The starting design is an 87-residue helical minibinder that lies against the helices of its target, V-type proton ATPase subunit G from Populus.

Target sequence: MEANRGQNGIQLLLAAEQEAQHIVNTARNAKMARLRQAKEEADKEIAEFRAHMEAEFQRKLTESSGDSGANVKRLEHETEAKIGHLKTEASRISHDVVQMLLKHVTAVKN

Starting design: SSSDEARDAIAREFFDRTLEAYKKSKNVYVKKGPLEMAVYFAAYMNKESRKKARNALIDIKNNSKDSPELYEAADIAAKIVKELIDQ

Backbone model:
Amino acid sequence: MEANRGQNGIQLLLAAEQEAQHIVNTARNAKMARLRQAKEEADKEIAEFRAHMEAEFQRKLTESSGDSGANVKRLEHETEAKIGHLKTEASRISHDVVQMLLKHVTAVKN
Amino acid sequence: SSSDEARDAIAREFFDRTLEAYKKSKNVYVKKGPLEMAVYFAAYMNKESRKKARNALIDIKNNSKDSPELYEAADIAAKIVKELIDQ
């Protein structure tokens, strides 16, 4: 009885701690999921903006000049290489923004 | 040539529209999209237009000191346009 009372008290404390940790982890996971969804939606918005602007730009180029495709294709190749470099550098920055948001989420504890 | 001038004028128009989208966006993460596109359009400009585009990107950088992420992205964009000018 006396030994079981001490063990039961420890078991009840451990169970309460596990439930509290589960509640915290569940809330963190839900908030992280919403942040990932917001990032995915932002990425889609950026891609749609780019696709729209590129398509209209290229259409206007074709309508205004009627020039040979060789010069346009060379500029597109050179431009893609330089854009690729910018995207590489900017990806590190995007990661830091996501980490900052995650830190903000976890800083609101309890 | 006249095709070069038309290409340059169209590139300048779209660069300006891209910077307007940058300024109107309120989401820091989304604002990086217009910065990438600004570099894309600057690549189609003549040299003199690229110099003006670089100055606009430097202005954006200097107005973004509250956001290290946007400051760095605008700085990178301005540096890439400088490389385009210098080639």
């Amino acid at each position: 009885m006396e030994a079981n009372r001490g063990q039961n008290g420890i078991q009840l404390l451990l169970a309460a701690e596990q439930e509290a940790q589960h509640i915290v982890n569940t809330a963190r996971n839900a908030k992280m999921a919403r942040l990932r969804q917001a990032k995915e939606e932002a990425d889609k918005e950026i891609a749609e903006f780019r696709a729209h602007m590129e398509a209209e730009f290229q259409r206007k180029l074709t309508e205004s000049s009627g020039d040979s495709g060789a010069n346009v294709k060379r500029l597109e190749h050179e431009t893609e290489a330089k854009i690729g470099h910018l995207k590489t550098e900017a990806s590190r920055i995007s990661h830091d923004v996501v980490q900052m948001l995650l830190k903000h989420v976890t800083a609101v504890k309890n | 040539s006249s095709s070069d001038e038309a290409r340059d004028a169209i590139a300048r128009e779209f660069f300006d529209r891209t910077l307007e989208a940058y300024k109107k966006s309120k989401n820091v993460y989304v604002k990086k999209g217009p910065l990438e596109m600004a570099v894309y359009f600057a690549a189609y400009m003549n040299k003199e237009s690229r110099k003006k585009a670089r100055n606009a990107l430097i202005d954006i950088k200097n107005n973004s000191k509250d956001s290290p992420e946007l400051y760095e992205a605008a700085d990178i964009a301005a540096k890439i346009v400088k490389e385009l000018i210098d080639q």

Binder helix 1 follows the target from Phe49 to Leu61, with binder Ile10 and Phe14 against target Phe57 and Lys60. Helix 2 reaches both this stretch and a later one around target Ile83, while helix 4 runs from target Lys82 to Val97.

All structures and effects on binding here come from a computer model's assessment of the interface, and none is measured. Each variant is compared with its parent, the best design up to that point.

## Variant 1: position 40

Q: What happens when binder helix 2 takes the mutation Tyr40→Glu?

A: The calculation favors it. The tyrosine lies against target Glu54, Phe57 and Ile83 and hydrogen-bonds to Gln58. Glutamate keeps the Ile83 contact and forms a salt bridge with target Arg50, although it sits near the like-charged Glu54. The pose shifts, and binder Glu36 gains a salt bridge to target Lys87. The new charge pairs plausibly outweigh the lost ring contacts. This variant becomes the parent.

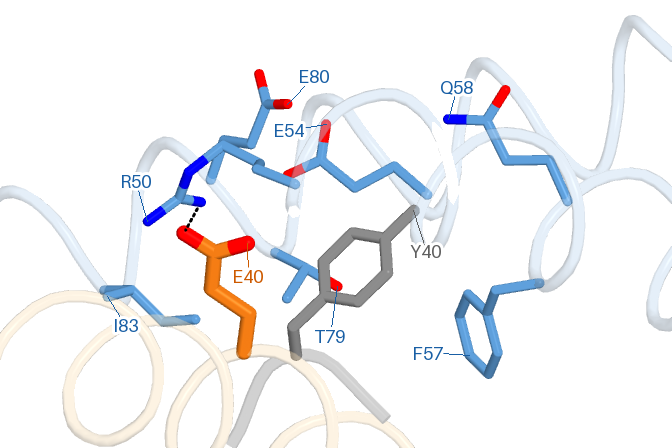
Tyr40→Glu near target Arg50, Glu54, Phe57 and Ile83, with the old side chain gray, the new one orange and target residues blue. Throughout, dashed lines are the polar contacts of just the one model drawn; a bond that most other predictions lack is treated as absent in the text.

## Variant 2: position 14

Q: How does Phe14→Tyr fare in binder helix 1?

A: It scores below the parent. Both rings touch target Met53, Glu56, Phe57 and Lys60, and the added hydroxyl hydrogen-bonds to Glu56. But the pose shifts: binder Glu36 trades target Lys87 for Arg50, binder Val39 leaves target Ile83, and binder Phe41 leaves target Met53. The cost may lie in that rearrangement more than in the tyrosine itself. Phe14 stays.

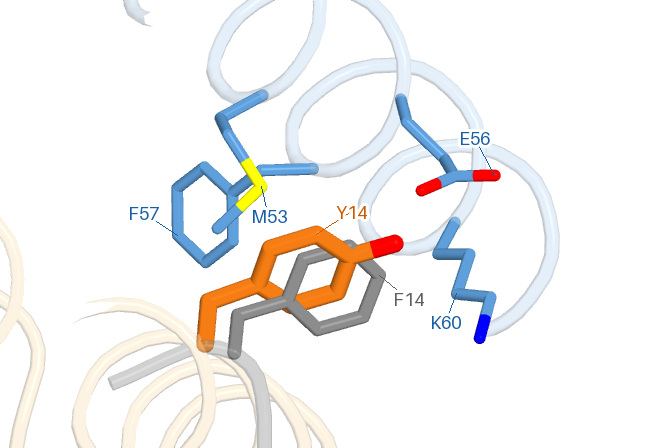
Phe14→Tyr beside target Met53, Glu56, Phe57 and Lys60.

## Variant 3: position 37

Q: What does Met37→Val do in binder helix 2?

A: It scores about level with the parent. The shorter valine still meets target Phe49 and Arg50 but cannot reach Met53, which binder Phe14 and Arg17 also lose. Meanwhile binder Thr18 and Pro34 settle against target Phe49. Gains and losses appear to cancel, and the parent is unchanged.

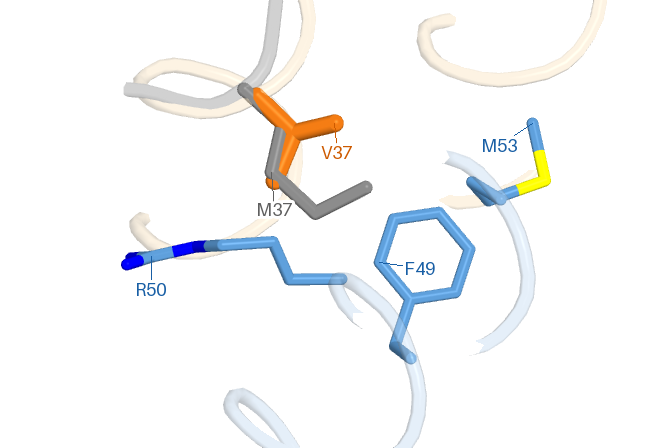
Met37→Val with target Phe49, Arg50 and Met53.

## Variant 4: position 10

Q: How does the calculation treat Ile10→Glu, in binder helix 1?

A: The mutation is disfavored. Isoleucine rests against target Phe57, Lys60 and Leu61. Glutamate loses Leu61 and makes no salt bridge with the lysine. A charge probably sits poorly on this largely hydrophobic patch, so Ile10 is retained.

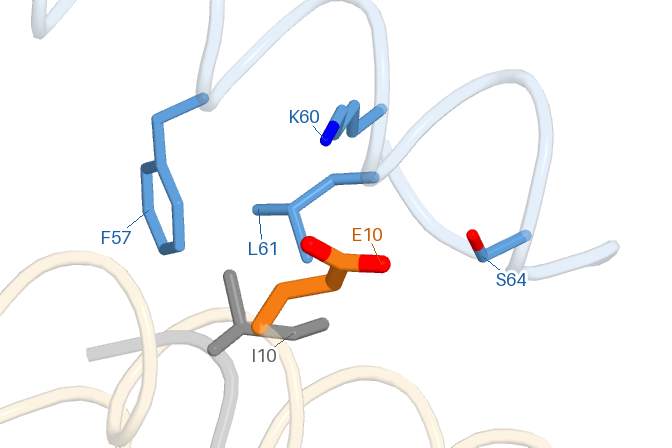
Ile10→Glu among target Phe57, Lys60, Leu61 and Ser64.

## Variant 5: position 29

Q: What follows from Tyr29→Phe in binder helix 2?

A: The calculation is indifferent. In this parent the tyrosine only grazes target Ala42 and Ile46, and phenylalanine leans instead on Ala38 and Lys39. The hydroxyl seems to contribute little at this edge of the interface. The mutation is not carried forward.

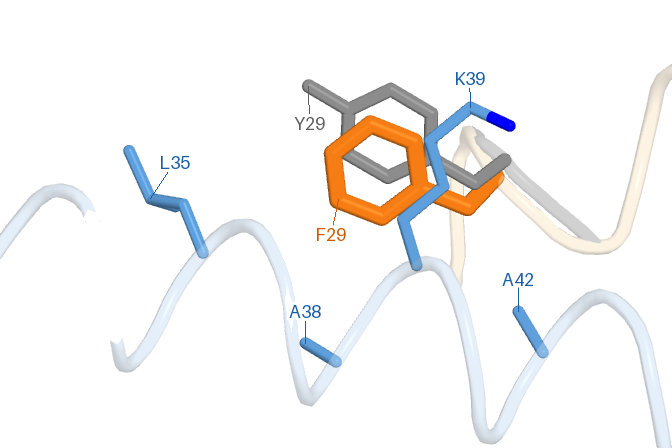
Tyr29→Phe near target Ala38, Lys39 and Ala42.

## Variant 6: position 68

Q: Where does Pro68→Met, in binder helix 4, leave the design?

A: Roughly even with the parent. Proline touches target Leu102, whereas methionine touches Val98. One peripheral hydrophobic contact replaces another, apparently at similar value, and Pro68 stays.

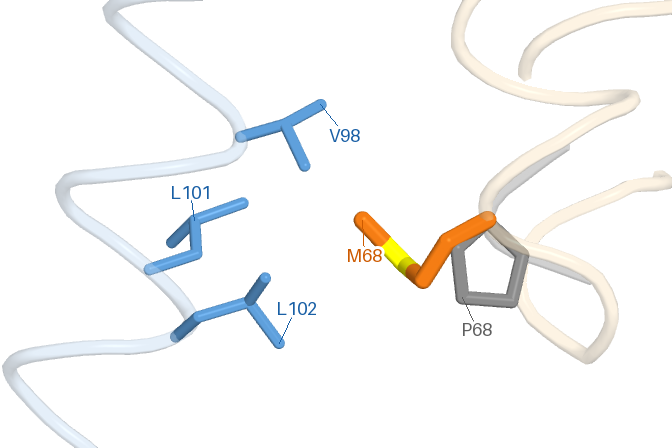
Pro68→Met with target Val98, Leu101 and Leu102.

## Variant 7: positions 37 and 79

Q: What if Met37→Val in binder helix 2 is combined with Lys79→Arg in helix 4?

A: The pair scores above the parent. Valine again gives up target Met53 as its neighbors close on Phe49. At binder position 79, lysine's hydrogen bond to target Ser94 gives way to arginine lying against Ile93. Since the valine alone is neutral, the gain probably depends on the arginine, whose long chain and flat tip can cover a hydrophobic side chain. Both mutations enter the parent.

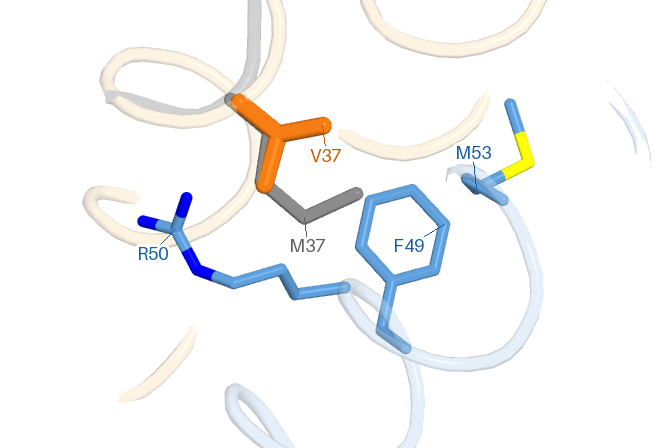
Met37→Val, one of the two mutations, beside target Phe49, Arg50 and Met53.

## Variant 8: position 80

Q: What is the verdict on Ile80→Glu in binder helix 4?

A: It is disfavored by the calculation. Isoleucine nestles against target Leu86 and Lys87, while glutamate finds no lasting partner, even with that lysine nearby. Binder Glu36 loses its salt bridge to target Lys87, and binder Glu72 leaves target Ser94 and His95. The isoleucine seems to help seat helix 4, and it is kept.

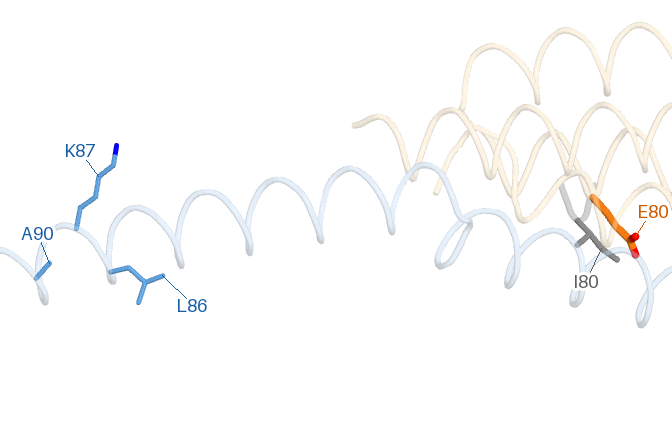
Ile80→Glu near target Leu86, Lys87 and Ala90.

## Variant 9: positions 29 and 72

Q: How do Tyr29→Gln in binder helix 2 and Glu72→Asp in helix 4 fare together?

A: They score far below the parent. The binder takes a different pose, in which Gln29 brushes target Leu75, far along the chain from the tyrosine's light contacts with Leu35, Ala42 and Ile46. Binder Glu72 lies along target Ser94, His95 and Val98, but the shorter aspartate holds no stable contact. Either mutation could be responsible, and neither is kept.

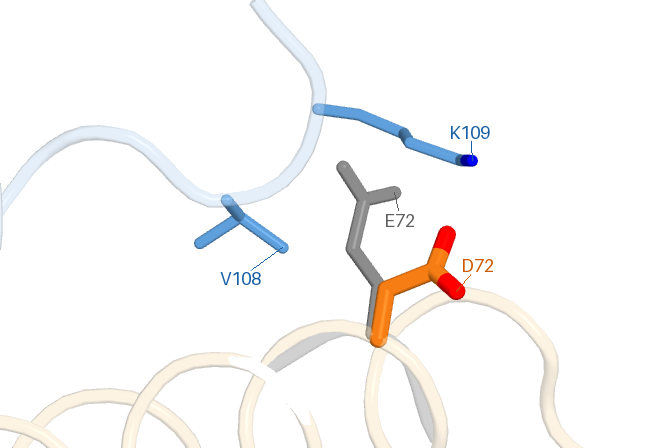
Glu72→Asp with target Val108 and Lys109, the old binder laid onto the new pose.

## Variant 10: position 14

Q: What does Phe14→Tyr do in a parent that now carries Val37 and Arg79?

A: It scores about the same as the parent. Tyrosine keeps target Glu56, Phe57 and Lys60 and adds Met53, with no hydrogen bond or shift in pose this time. The effect of the hydroxyl evidently depends on its surroundings, though it helps in neither parent. Phe14 remains.

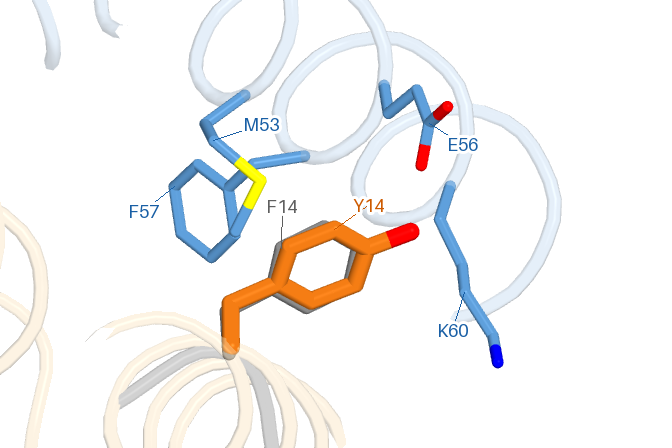
Phe14→Tyr among target Met53, Glu56, Phe57 and Lys60.

## Variant 11: position 37

Q: What happens on reverting binder helix 2 with Val37→Met?

A: The calculation shows no real preference. Methionine restores contact with target Met53, as do binder Phe14 and Arg17, while binder Thr18 and Pro34 lose target Phe49. This variant keeps Arg79 without the valine, which supports the arginine as the source of the gain in variant 7. The parent keeps Val37.

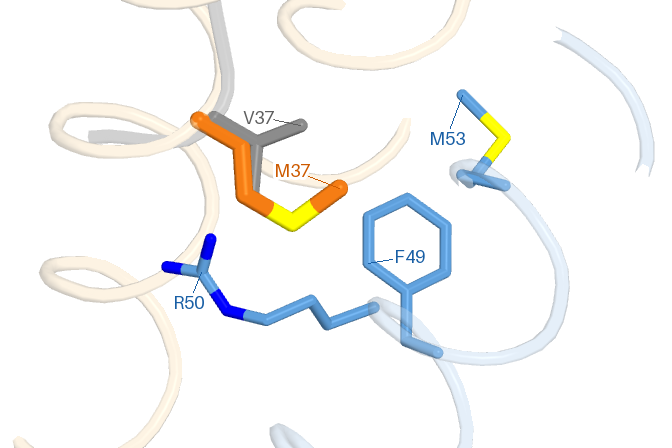
Val37→Met with target Phe49, Arg50 and Met53.

## Variant 12: position 44

Q: How does Tyr44→Phe, in binder helix 2, compare with the parent?

A: It scores lower. Tyrosine sits among target Phe57, Leu61, Leu75 and Thr79. Phenylalanine keeps Phe57 and Leu75 but exchanges the others for Val72 and Glu76. The ring may be seated less well, but the tyrosine makes no hydrogen bond in this parent, and the contacts offer no clear explanation. Tyr44 stays.

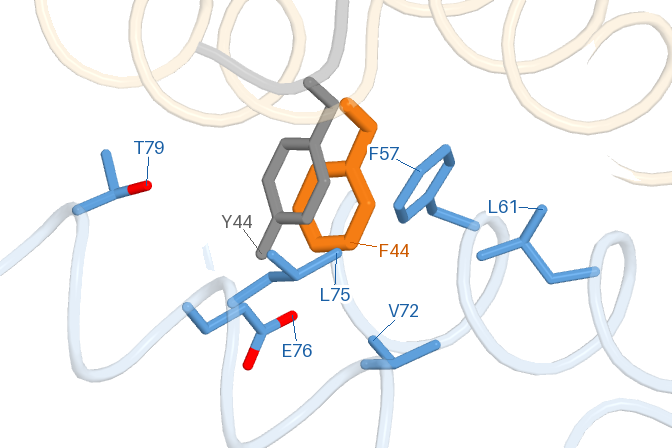
Tyr44→Phe among target Phe57, Leu61, Val72, Leu75, Glu76 and Thr79.

## Variant 13: positions 11 and 13

Q: What comes of pairing Ala11→Phe with Glu13→Gln in binder helix 1?

A: The pair is strongly disfavored, and the model cannot place the binder reliably. In the parent, Ala11 lightly touches target Phe57 and Glu13 forms a salt bridge with target Lys60. A bulky ring may not fit in the alanine's space, and neutral glutamine cannot make the charge pair. The two effects cannot be separated, and both mutations are dropped.

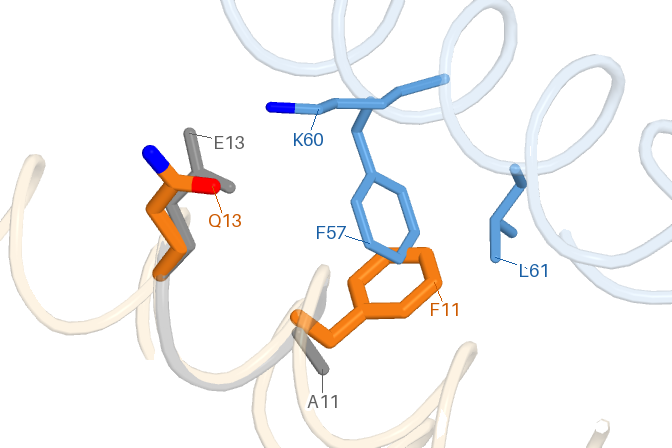
Ala11→Phe and Glu13→Gln near target Phe57, Lys60 and Leu61, with the variant laid onto the parent's pose.

## Variant 14: positions 41 and 76

Q: How are Phe41→Leu in binder helix 2 and Ile76→Gln in helix 4 received together?

A: They score below the parent. Leucine keeps target Phe57 but loses Met53. Binder Ile76 fits against target Ala90, Ser91 and Ser94, with a backbone hydrogen bond to Ser94, whereas glutamine only skims Lys87 and Ala90. Binder Tyr71 also comes away from target Val98 and Leu101. Both sites lose packing, so either could matter, and the parent stands.

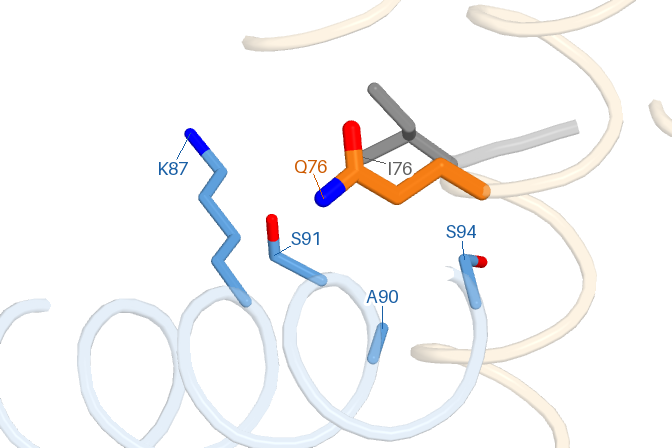
Ile76→Gln, one of the two mutations, near target Lys87, Ala90, Ser91 and Ser94.

## Variant 15: position 84

Q: What does Leu84→Tyr do at the end of binder helix 4?

A: The calculation disfavors it. Leucine touches target Lys82 and Leu86, but tyrosine retains only Lys82. Further along, binder Tyr71 and Glu72 both lose target Val98, although Glu72 gains a hydrogen bond to target Ser94. The larger ring may disturb how the whole helix lies. Leu84 is retained.

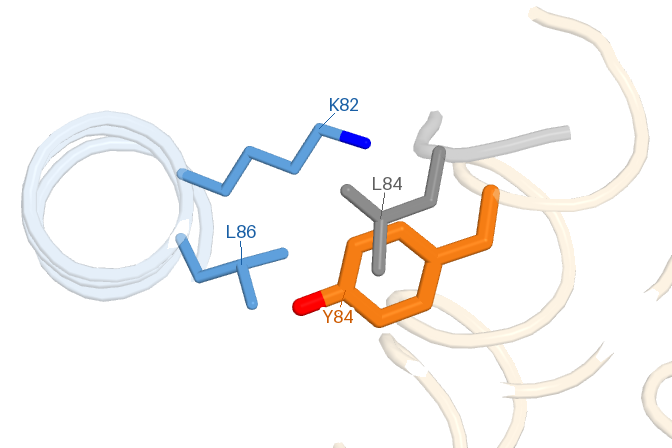
Leu84→Tyr beside target Lys82 and Leu86.

## Variant 16: position 34

Q: What is the effect of Pro34→His in binder helix 2?

A: It scores above the parent. Proline meets only target Phe49, while histidine reaches Ile46 as well. Binder Phe14 and Arg17 also regain target Met53, though Arg17 comes near the like-charged Lys60. The histidine ring plausibly covers more of this hydrophobic face, and the variant becomes the parent.

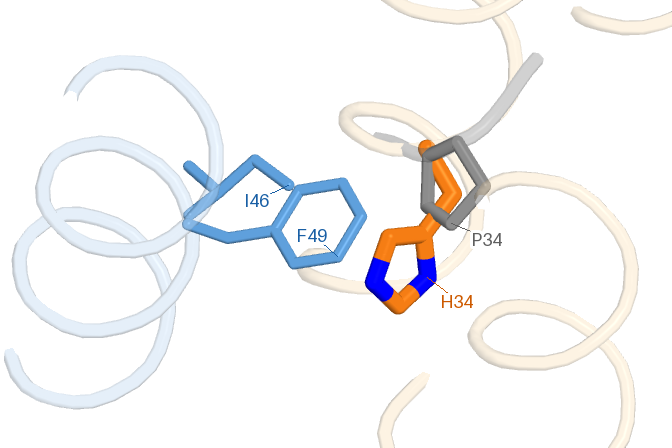
Pro34→His with target Ile46 and Phe49.

## Variant 17: positions 71 and 80

Q: How does binder helix 4 respond to Tyr71→Phe together with Ile80→Leu?

A: The combination is disfavored. Phenylalanine keeps target Leu101 but loses Val98, and leucine keeps target Leu86 but loses Lys87. The salt bridge from binder Glu36 to target Lys87 also goes. Even conservative mutations appear to loosen the fit, though neither can be singled out. Both are set aside.

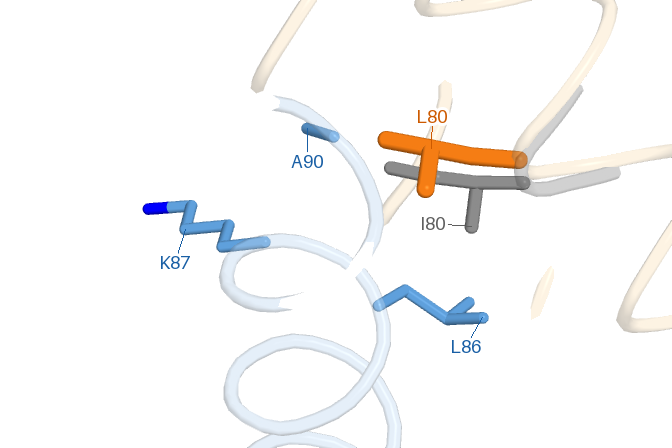
Ile80→Leu, one of the two mutations, near target Leu86, Lys87 and Ala90.

## Variant 18: position 44

Q: Where does Tyr44→Arg, in binder helix 2, leave the design?

A: Below the parent. Arginine keeps the tyrosine's contacts with target Phe57 and Thr79, loses Leu75, and forms salt bridges with Glu54 and Glu76. Binder Arg7 gains polar contacts too. However, binder Glu36 loses target Lys87, Val39 loses Ile83, and Tyr71 loses Val98. The new charge pairs seem not to repay the disturbed fit, so Tyr44 stays.

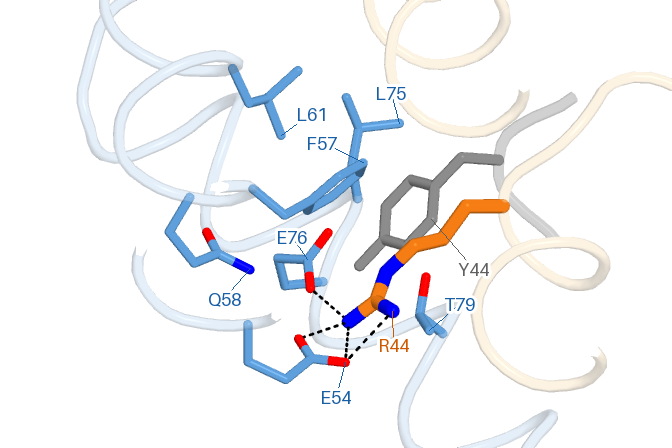
Tyr44→Arg among target Glu54, Phe57, Leu75, Glu76 and Thr79.

## What the target wants

The best design overall is variant 16, carrying Pro34→His, Met37→Val, Tyr40→Glu and Lys79→Arg. It scores far above the starting design, and its interface is predicted with confidence.

Final design: SSSDEARDAIAREFFDRTLEAYKKSKNVYVKKGHLEVAVEFAAYMNKESRKKARNALIDIKNNSKDSPELYEAADIAARIVKELIDQ

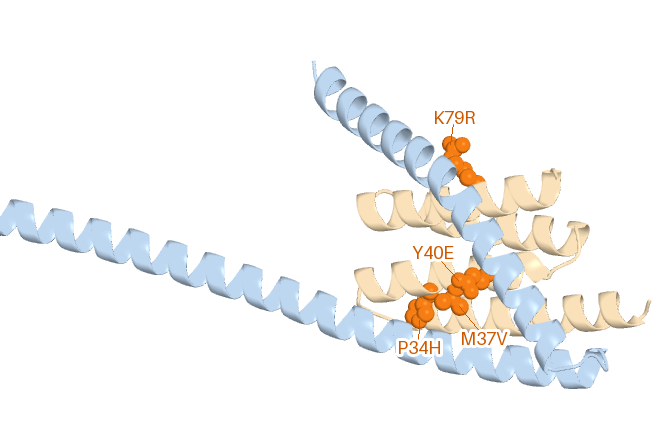
The whole final complex, with the target pale blue, the binder pale orange and the side chains that differ from the start as orange spheres.

The predictions favor broad hydrophobic cover of the target's helices. Around target Met53, Phe57 and Leu61, that means branched binder Ile10 and aromatic Phe14 and Tyr44, with Phe41 alongside. Binder His34 suits target Ile46 and Phe49, while position 37 accepts valine or methionine. On helix 4, aliphatic Ile80 and Leu84 cover target Leu86, and Arg79 lies along target Ile93, hydrogen-bonding to Ser94 in the final model. Binder Tyr71, Glu72 and Ile76 extend this surface, though they are only tested in paired mutations.

Charge is favored at particular places. Binder Glu40 pairs with target Arg50, and the final model also pairs binder Glu36 with target Lys87 and binder Glu13 with target Lys60.

The predictions argue against glutamate at binder positions 10 and 80, tyrosine at 84, and phenylalanine or arginine at 44. The largest predicted losses come from combining Ala11→Phe with Glu13→Gln, and Tyr29→Gln with Glu72→Asp. A new hydrogen bond or salt bridge is not enough to improve predicted binding when the surrounding fit suffers.